# An antibody Fv against a Geodermatophilus monooxygenase

Target, an antibiotic biosynthesis monooxygenase from Geodermatophilus: MSTAILINCFEVAPDQDERFLTLWKQADELLRSRGGYRSTCLHKALGPQARFRYINVAELDAVETWQSIVSSPGFGAIAEQMRQFQPSPGLYAVEISHTVPSTEPA

Starting Fv: VH: QVQLVQSGAEVKKPGSSVKVSCRASGGSLYYYGVSWVRQAPGQGLEWMGGILQYYGVLHYAQKFQGRVTITADASTSTAYMELSSLRSEDTAVYYCARTGTEDDDSRGTYGLPFGYWGQGTLVTVSS VL: AIRMTQSPSSVSASVGDRVTITCRASQSISKYLAWYQQKPGKAPKLLIYSASTLQSGVPSRFSGSGSGTDFTLTISSLQPEDFATYYCQQYDTLTRTFGPGTKVDIK

In silico complex, binder last:
């Protein structure tokens, strides 16, 4: 059990995209500098009916990476700035994975 | 004002387990760090472990690893600490404590000092 | 885990005295140091956080200073209600660590 998946869901009004993305990029740069992030993808909803306009999916080396980040004294300022967007973070492990191969011939 | 109310005193035999509860009134524990701290008679404060459900933080002091279990129930605003394989040296007052200060009670914050304490629960382990 | 030490382990003092308690961390904890007061039979009470910030409702005779590894709690003019045990505590890391305590007794 080495890899942990952080999924964080955000409620963002359409007129707040620029503000949200600015804050998210600042938080992302700070958190990536701590090491242990393997990848992160911020997804934007394709339509207006989605409850979460943005969903972040990050691959971490371990649960301990996330725990270290969120336990640091400075993290609260990041969390407070993002609170207006109703973040719903959680840690996950892959339970089932299927990959459909590309059929492009070699 | 958040108040932390702990379960009552317990007398236990060596080898048994104890589970102490800590209920918050006037607020939820889900968004805040909750730690357990014990104090043996005449001794200092000893951090046992902490939980922050919102971010999935759960960590134990090395001394208690394998014997302590900390959980929380967001629906009842109650945290729990269970200590197993009790010995006479586990006789102590057990406190729950929540993160925060008068100036900073931000949600989702583990990295704050303990501004809120329960009244303590005396656990006596004797044959 | 970060080890915390305190000095002195106890002090006898008179009302009106200036009392100084020191706390040392085994590695830098920046300013993330709290001080607690505990009276017999009572839960600890937060006095100071971030090394020098007074918690609301704490009398101004209490002050804290320091950063890195060396920290100080000062009571400028000891009052009868200040006889208690004082603990420092680092909150820089996931594992919290308390100092062993300093007992302040009346002379």
């Amino acid at each position: 059990m080495s890899t942990a998946i952080l999924i964080n869901c955000f409620e963002v009004a359409p007129d707040q995209d620029e503000r949200f993305l600015t804050l998210w990029k600042q938080a992302d740069e700070l958190l990536r500098s701590r090491g242990g992030y393997r990848s992160t993808c911020l997804h934007k909803a394709l339509g207006p009916q989605a409850r979460f306009r943005y969903i972040n999916v990050a691959e971490l080396d371990a649960v301990e990476t996330w725990q270290s980040i969120v336990s640091s004294p400075g993290f609260g300022a990041i969390a407070e700035q993002m609170r207006q967007f109703q973040p719903s973070p959680g840690l996950y492990a892959v339970e089932i994975s299927h990959t459909v191969p590309s059929t492009e011939p070699a | 004002q958040v108040q932390l109310v702990q379960s009552g005193a317990e007398v236990k035999k060596p080898g048994s387990s104890v589970k102490v509860s800590c209920r918050a009134s006037g607020g939820s524990l889900y968004y805040y760090g909750v730690s357990w701290v014990r104090q043996a008679p005449g001794q200092g404060l000893e951090w046992m472990g902490g939980i922050l459900q919102y971010y999935g933080v759960l960590h134990y002091a090395q001394k208690f690893q394998g014997r302590v279990t900390i959980t929380a129930d967001a629906s009842t605003s109650t945290a729990y600490m269970e200590l197993s394989s009790l010995r006479s040296e586990d006789t102590a007052v057990y406190y729950c404590a929540r993160t925060g200060t008068e100036d900073d009670d931000s949600r989702g914050t583990y990295g704050l000092p303990f501004g809120y304490w329960g009244q303590g629960t005396l656990v006596t382990v004797s044959s | 885990a970060i080890r915390m030490t305190q000095s002195p382990s106890s002090v006898s003092a008179s009302v009106g005295d200036r009392v100084t308690i020191t706390c040392r961390a085994s590695q830098s904890i920046s300013k993330y140091l709290a001080w607690y007061q505990q009276k017999p039979g009572k839960a600890p009470k937060l006095l100071i956080y971030s090394a020098s910030t007074l918690q609301s409702g704490v009398p101004s005779r209490f002050s804290g200073s320091g950063s890195g590894t060396d920290f100080t709690l000062t009571i400028s003019s000891l009052q009868p209600e200040d006889f208690a045990t004082y603990y420092c505590q680092q909150y820089d890391t996931l594992t919290r660590t308390f100092g062993p305590g300093t007992k302040v007794d009346i002379k």

The site combines a helical stretch of the target, from W66 to R83, with strand residues including P87 and P89. At the start, CDR-H2 lies against W66, Q67, V70, F75, P87 and P89, CDR-H3 meets S71 and R83, and the light chain touches S71 and P73.

Binder residues carry the label VH or VL, and unlabelled residues are the target's. Numbering is sequential along each chain. Nothing here is measured in a lab: every structure and outcome is a computed prediction.

## CDR-H2 and the rim of the site

Trial 1 is VH Y55W + VH G56F + VH G111S. VH Y55 hydrogen-bonds to W66 through its backbone and rests against W66, V70, F75 and P89. VH G56 only grazes Q67, and VH G111 skims S71 to P73. These edits produce tighter predicted binding, and all three are carried forward.

VH W55 keeps the old contacts and adds A79. VH F56 covers L6, P89, G90 and L91, with a backbone hydrogen bond to Q67. VH S111 hydrogen-bonds to the S71 backbone and meets P73. Elsewhere, VH T109 reaches G76 and VL L94 leaves S71. Burying more nonpolar surface probably helps, though no single edit can take the credit.

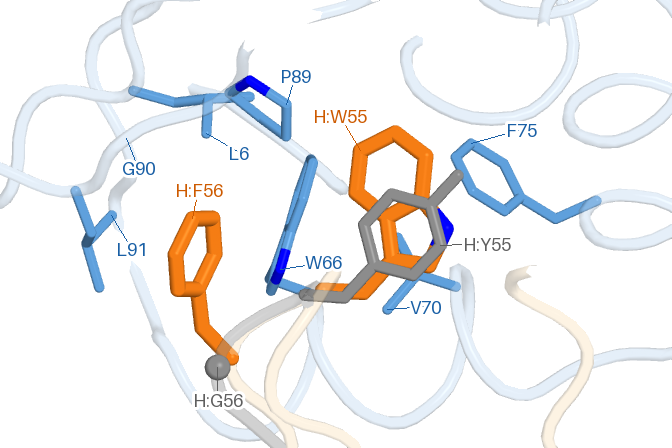
VH Y55W + VH G56F, with old side chains gray and new ones orange, beside target L6, W66, V70, F75, P89, G90 and L91 in blue. In every panel, a dashed line is a polar contact in that particular model; a bond that most other predictions lack is treated as absent in the text.

Trial 2, VH F56S + VH L58A, changes the ring covering the strands and a leucine that brushes Q67. The modelled complex appears far less stable than the best design so far. No reliable pose emerges, plausibly because a small polar serine cannot cover that nonpolar patch.

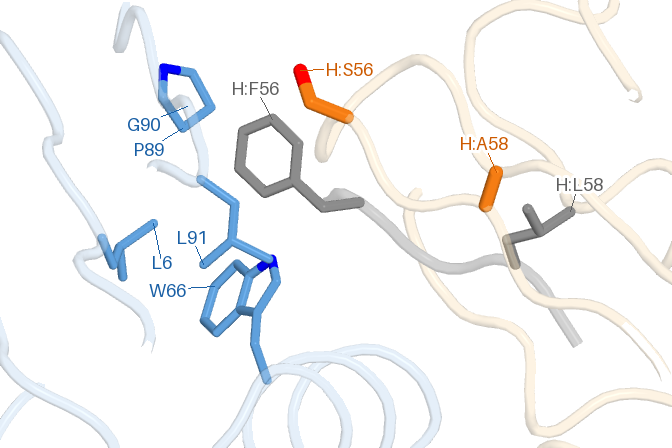
VH F56S + VH L58A beside L6, W66, P89, G90 and L91.

Trial 3 is VH Y54G + VH R107N + VL Y32D. The old residues lie against P89, the like-charged R83 and P73, respectively. Predicted recognition is far poorer than in the best design so far, and the Fv's placement becomes uncertain. Aromatic rings stack well on prolines, so losing two such pairings may outweigh any relief of charge repulsion.

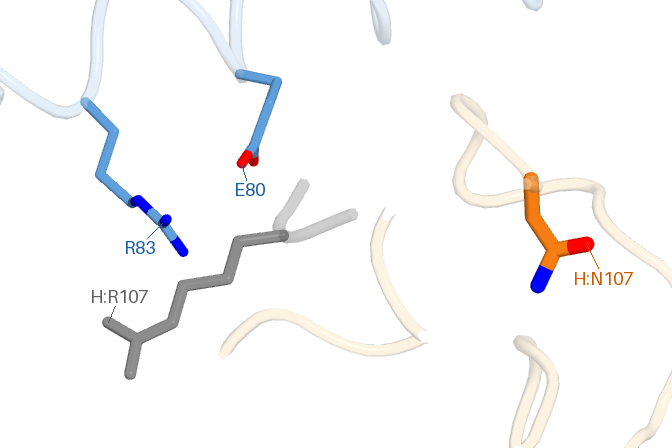
VH R107N near E80 and R83, with the variant laid onto the earlier design's pose.

Trial 4, VH F56G + VL Y32K, replaces the rings on the strand patch and on P73. In this binder, the pair sharply reduces predicted binding and leaves no dependable pose. The starting design docks with glycine at VH 56, so the light-chain edit may well share the blame.

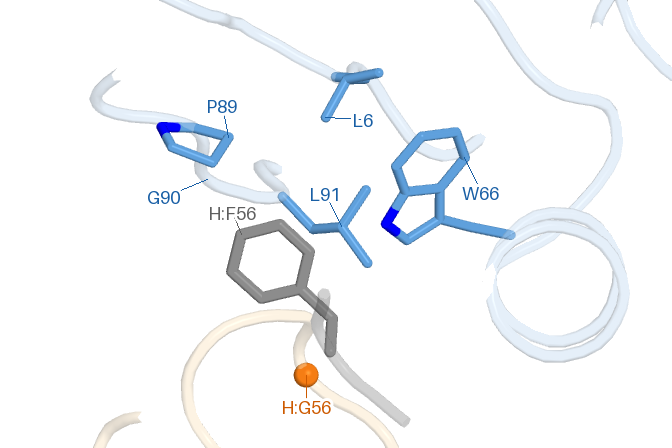
VH F56G beside L6, W66, P89, G90 and L91.

## The loops around E80 and R83

Trial 5 is VH L58S + VH S106P. The leucine lightly touches Q67, and the serine rests on E80. The edits produce much weaker predicted binding. With no trustworthy pose, contacts cannot explain this, though proline might restrict the shape of CDR-H3.

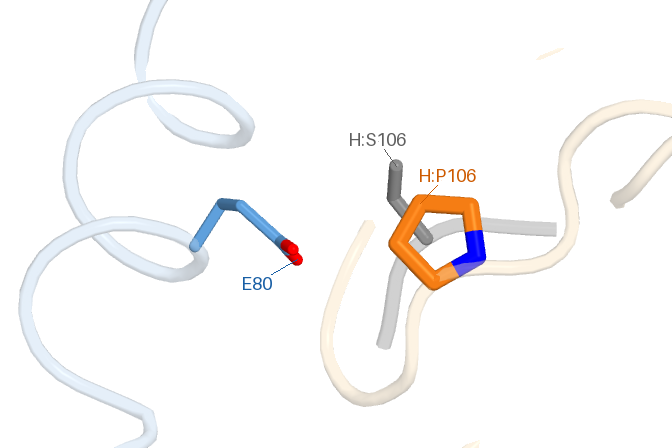
VH S106P beside E80.

Trial 6 is VH Y54M + VH R107Y. The old tyrosine sits on P89, and the arginine presses against R83 despite their shared positive charge. The modelled complex appears more stable than the best design so far, and both edits are kept.

VH M54 spans P87 and P89, while VH Y107 retains the R83 contact without the charge. VH D105 gains a salt bridge to R83, and VH L58 a backbone hydrogen bond to Q67. Against that, VH D104 nears the like-charged E80, VH V57 leaves Q67, and VH S111 loses one hydrogen bond to S71. Broader proline contact and a better charge match at R83 likely outweigh these costs.

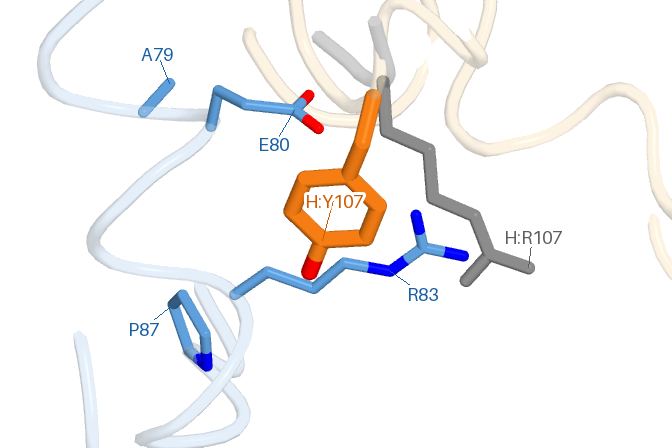
VH R107Y beside A79, E80, R83 and P87.

Trial 7 is VH S106D + VH G108N. The serine now only grazes E80, and the glycine skims G76 and A79. Predicted recognition is much poorer than in the best design so far.

Both new side chains stay peripheral. Hydrogen bonds from VH L58 to Q67 and VH T109 to G76 disappear, although VH S111 regains its bond and VH D104 no longer crowds E80. Another acid near E80, or the loss of glycine's flexibility, may be responsible.

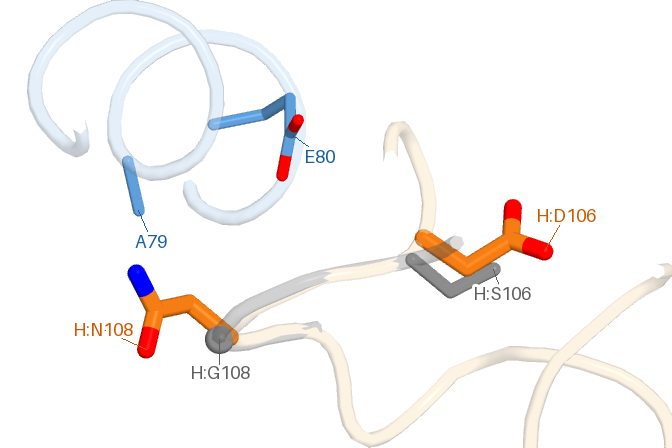
VH S106D + VH G108N beside A79 and E80.

Trial 8 is VH Y32N + VH L112K. The tyrosine, in CDR-H1, just reaches R83, and the leucine has no consistent target contact. In this binder, the pair boosts predicted binding and is carried forward.

VH K112 forms a salt bridge with E80, while VH N32 makes no lasting contact. VH S111 trades one S71 hydrogen bond for another and leaves S72, and VH L58 loses its bond to Q67. The new charge pair is the likeliest explanation, although the edits are not tested separately.

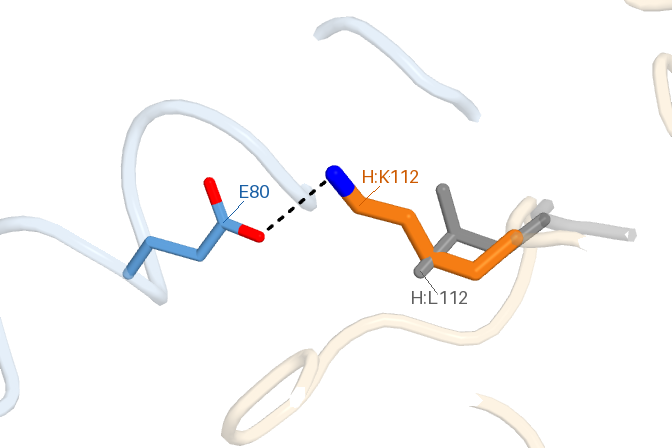
VH L112K beside E80.

Trial 9, VH Y107N + VL Y32T, changes the tyrosines lying against R83 and P73. The result is far weaker predicted binding than in the best design so far.

VH N107 still meets R83, but VL T32 loses P73. The VH D105 salt bridge and the VH T109 hydrogen bond also go, while VH S106 gains a bond to E80. The smaller side chains probably cover less surface and may leave CDR-H3 less well supported.

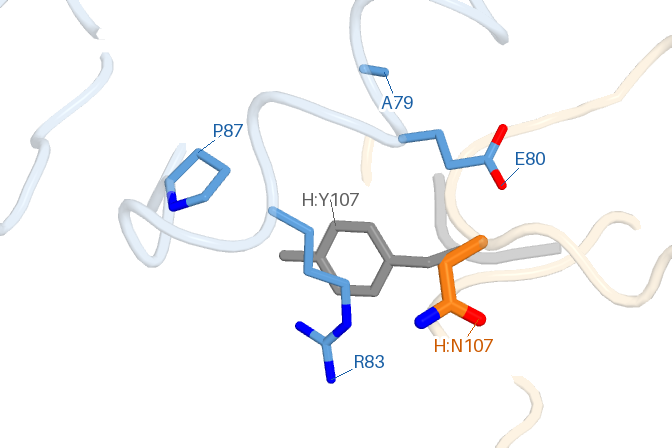
VH Y107N beside A79, E80, R83 and P87.

Trial 10 is VH D105W + VH S111N. The aspartate pairs with R83, and the serine bonds to the S71 backbone and touches P73. The modelled complex appears much less stable than the best design so far.

VH W105 lies against R83 but cannot balance its charge. VH N111 keeps the hydrogen bond and spreads across S71, S72 and P73. The lost salt bridge is a likely cause, though the larger asparagine might also fit poorly.

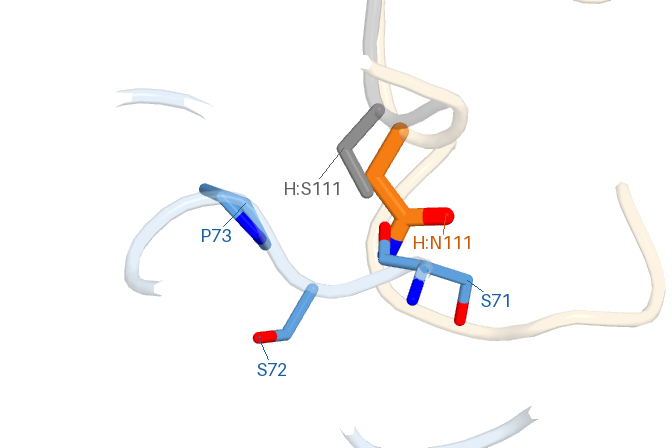
VH S111N beside S71, S72 and P73.

## The strand patch and the Q67 edge

Trial 11 is VH F56T + VH G108L. The phenylalanine covers L6, P89, G90 and L91, and the glycine brushes A79. Predicted recognition is far poorer than in the best design so far.

VH T56 keeps the backbone bond to Q67 but reaches only L91 on the strands, and VH L108 finds no steady partner. The VH D105 salt bridge and VH T109 hydrogen bond are lost too. Both reduced burial and a disturbed CDR-H3 could contribute.

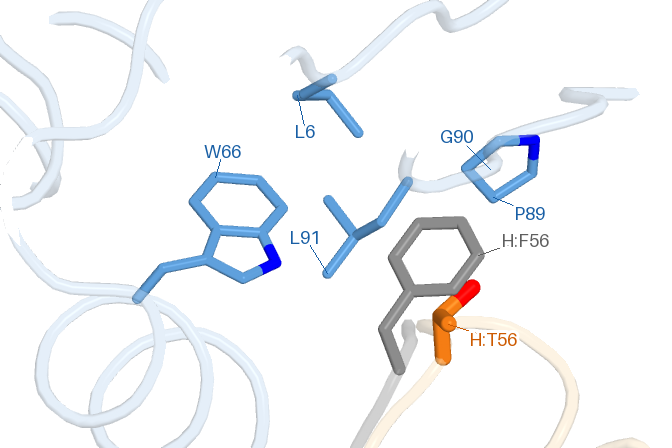
VH F56T beside L6, W66, P89, G90 and L91.

Trial 12 is VH W55F + VH F56L + VH Y107L. The tryptophan sits among V70, F75, A79 and P89, the phenylalanine on the strands, and the tyrosine on R83. In this binder, the edits greatly reduce predicted binding, and no convincing pose remains. All three replacements are hydrophobic, which suggests that size and shape matter as well.

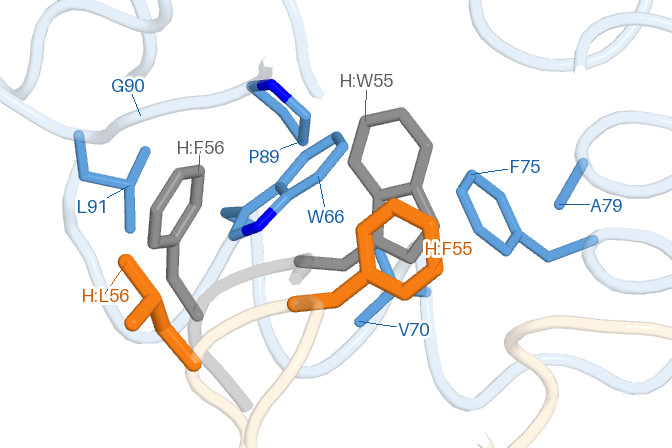
VH W55F + VH F56L beside W66, V70, F75, A79, P89, G90 and L91.

Trial 13 is VH L58M + VL L94F. VH L58 grazes Q67, while VL L94 now rests on Q67, S68 and S71. The pair produces much weaker predicted binding than the best design so far.

VH M58 remains marginal, and VL F94 touches only S71. VH Y110 leaves S71, and VH T109 swaps its G76 hydrogen bond for contact with E80. A rigid ring may fit this helical surface less well than a branched leucine.

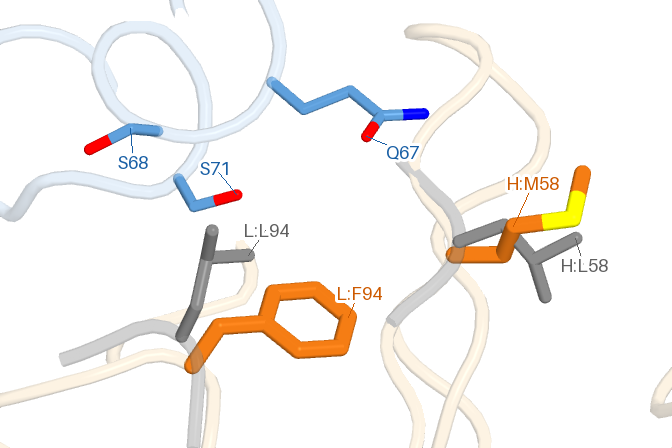
VH L58M + VL L94F beside Q67, S68 and S71.

Trial 14 is VH W55Y + VH F56G + VL L94K. The two rings cover the nonpolar surface around P89, and the leucine meets Q67, S68 and S71. The modelled complex appears far less stable than the best design so far and has no well-defined pose. Restoring the two starting VH residues probably gives up burial, and lysine may add the cost of an unpaired charge.

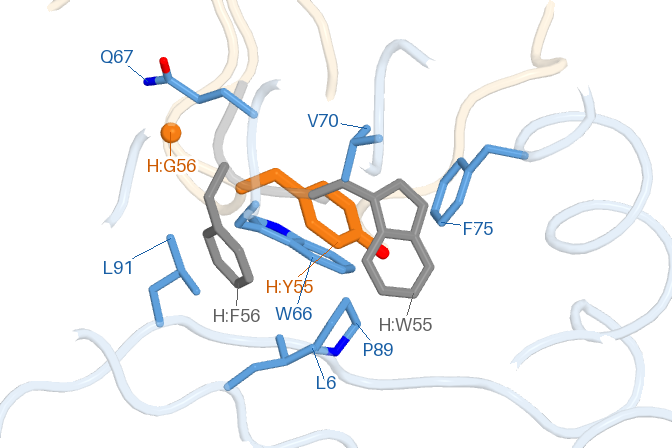
VH W55Y + VH F56G beside L6, W66, Q67, V70, F75, P89 and L91.

Trial 15, VH Y30F + VH L58F, changes residues that only brush P89 and Q67, respectively. Predicted recognition is much poorer than in the best design so far. VH F30 has no consistent contact and VH F58 still grazes Q67, so the contacts do not explain a drop this large.

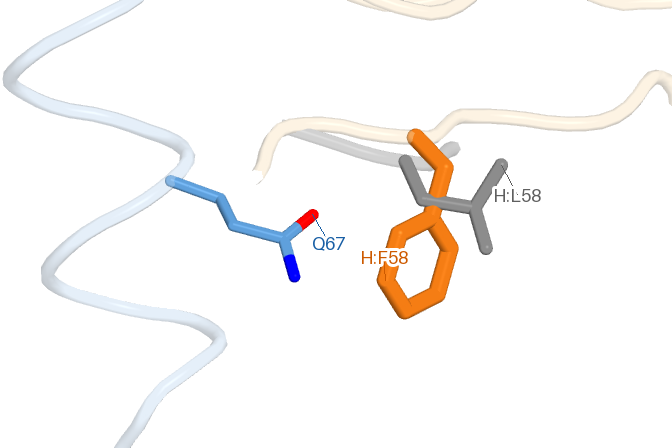
VH L58F beside Q67.

Trial 16 is VH M54T + VH Y107D. The methionine spans P87 and P89, and the tyrosine lies against R83. In this binder, the pair sharply reduces predicted binding, and the Fv cannot be placed reliably. Threonine may be too short to span the prolines. Aspartate could attract R83, but it gives up the ring and adds an acid to an already acidic loop near E80.

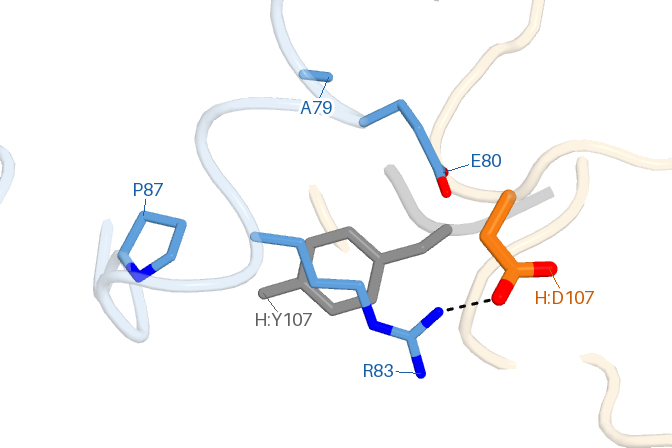
VH Y107D beside A79, E80, R83 and P87.

## The whole interface

The overall best design comes from trial 8 and carries VH Y32N + VH Y54M + VH Y55W + VH G56F + VH R107Y + VH G111S + VH L112K. Its interface is confidently modelled, and it is predicted to bind far better than the start.

Final Fv: VH: QVQLVQSGAEVKKPGSSVKVSCRASGGSLYYNGVSWVRQAPGQGLEWMGGILQMWFVLHYAQKFQGRVTITADASTSTAYMELSSLRSEDTAVYYCARTGTEDDDSYGTYSKPFGYWGQGTLVTVSS VL: AIRMTQSPSSVSASVGDRVTITCRASQSISKYLAWYQQKPGKAPKLLIYSASTLQSGVPSRFSGSGSGTDFTLTISSLQPEDFATYYCQQYDTLTRTFGPGTKVDIK

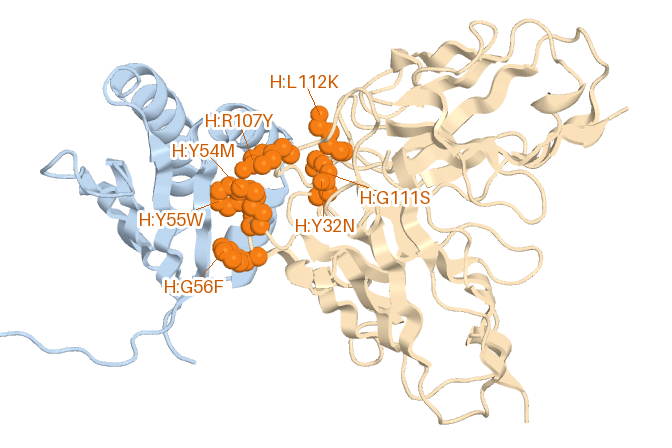
The final complex, with the target pale blue, the binder pale orange and side chains that differ from the start as orange spheres.

The predictions favor large nonpolar side chains in CDR-H2: VH M54 across P87 and P89, VH W55 among V70, F75, A79 and P89, and VH F56 over L6 and P89 to L91. In CDR-H3 they favor complementary charges, with VH D105 facing R83 and VH K112 facing E80, plus the neutral ring of VH Y107 against R83. The small polar residues VH T109 and VH S111 bond to the target backbone at G76 and S71. VH Y110 on S71, VL Y32 on P73 and VL L94 along Q67, S68 and S71 complete the interface.

Because every trial combines edits, advice on any one position is an inference. With that caution, the predictions argue against shrinking VH 55 or VH 56, putting short side chains at VH 54 or VH 107, removing the VL Y32 ring or giving up the R83 salt bridge. They also favor keeping VL L94, as well as VH L58, VH S106 and VH G108, even though those last three hardly touch the target.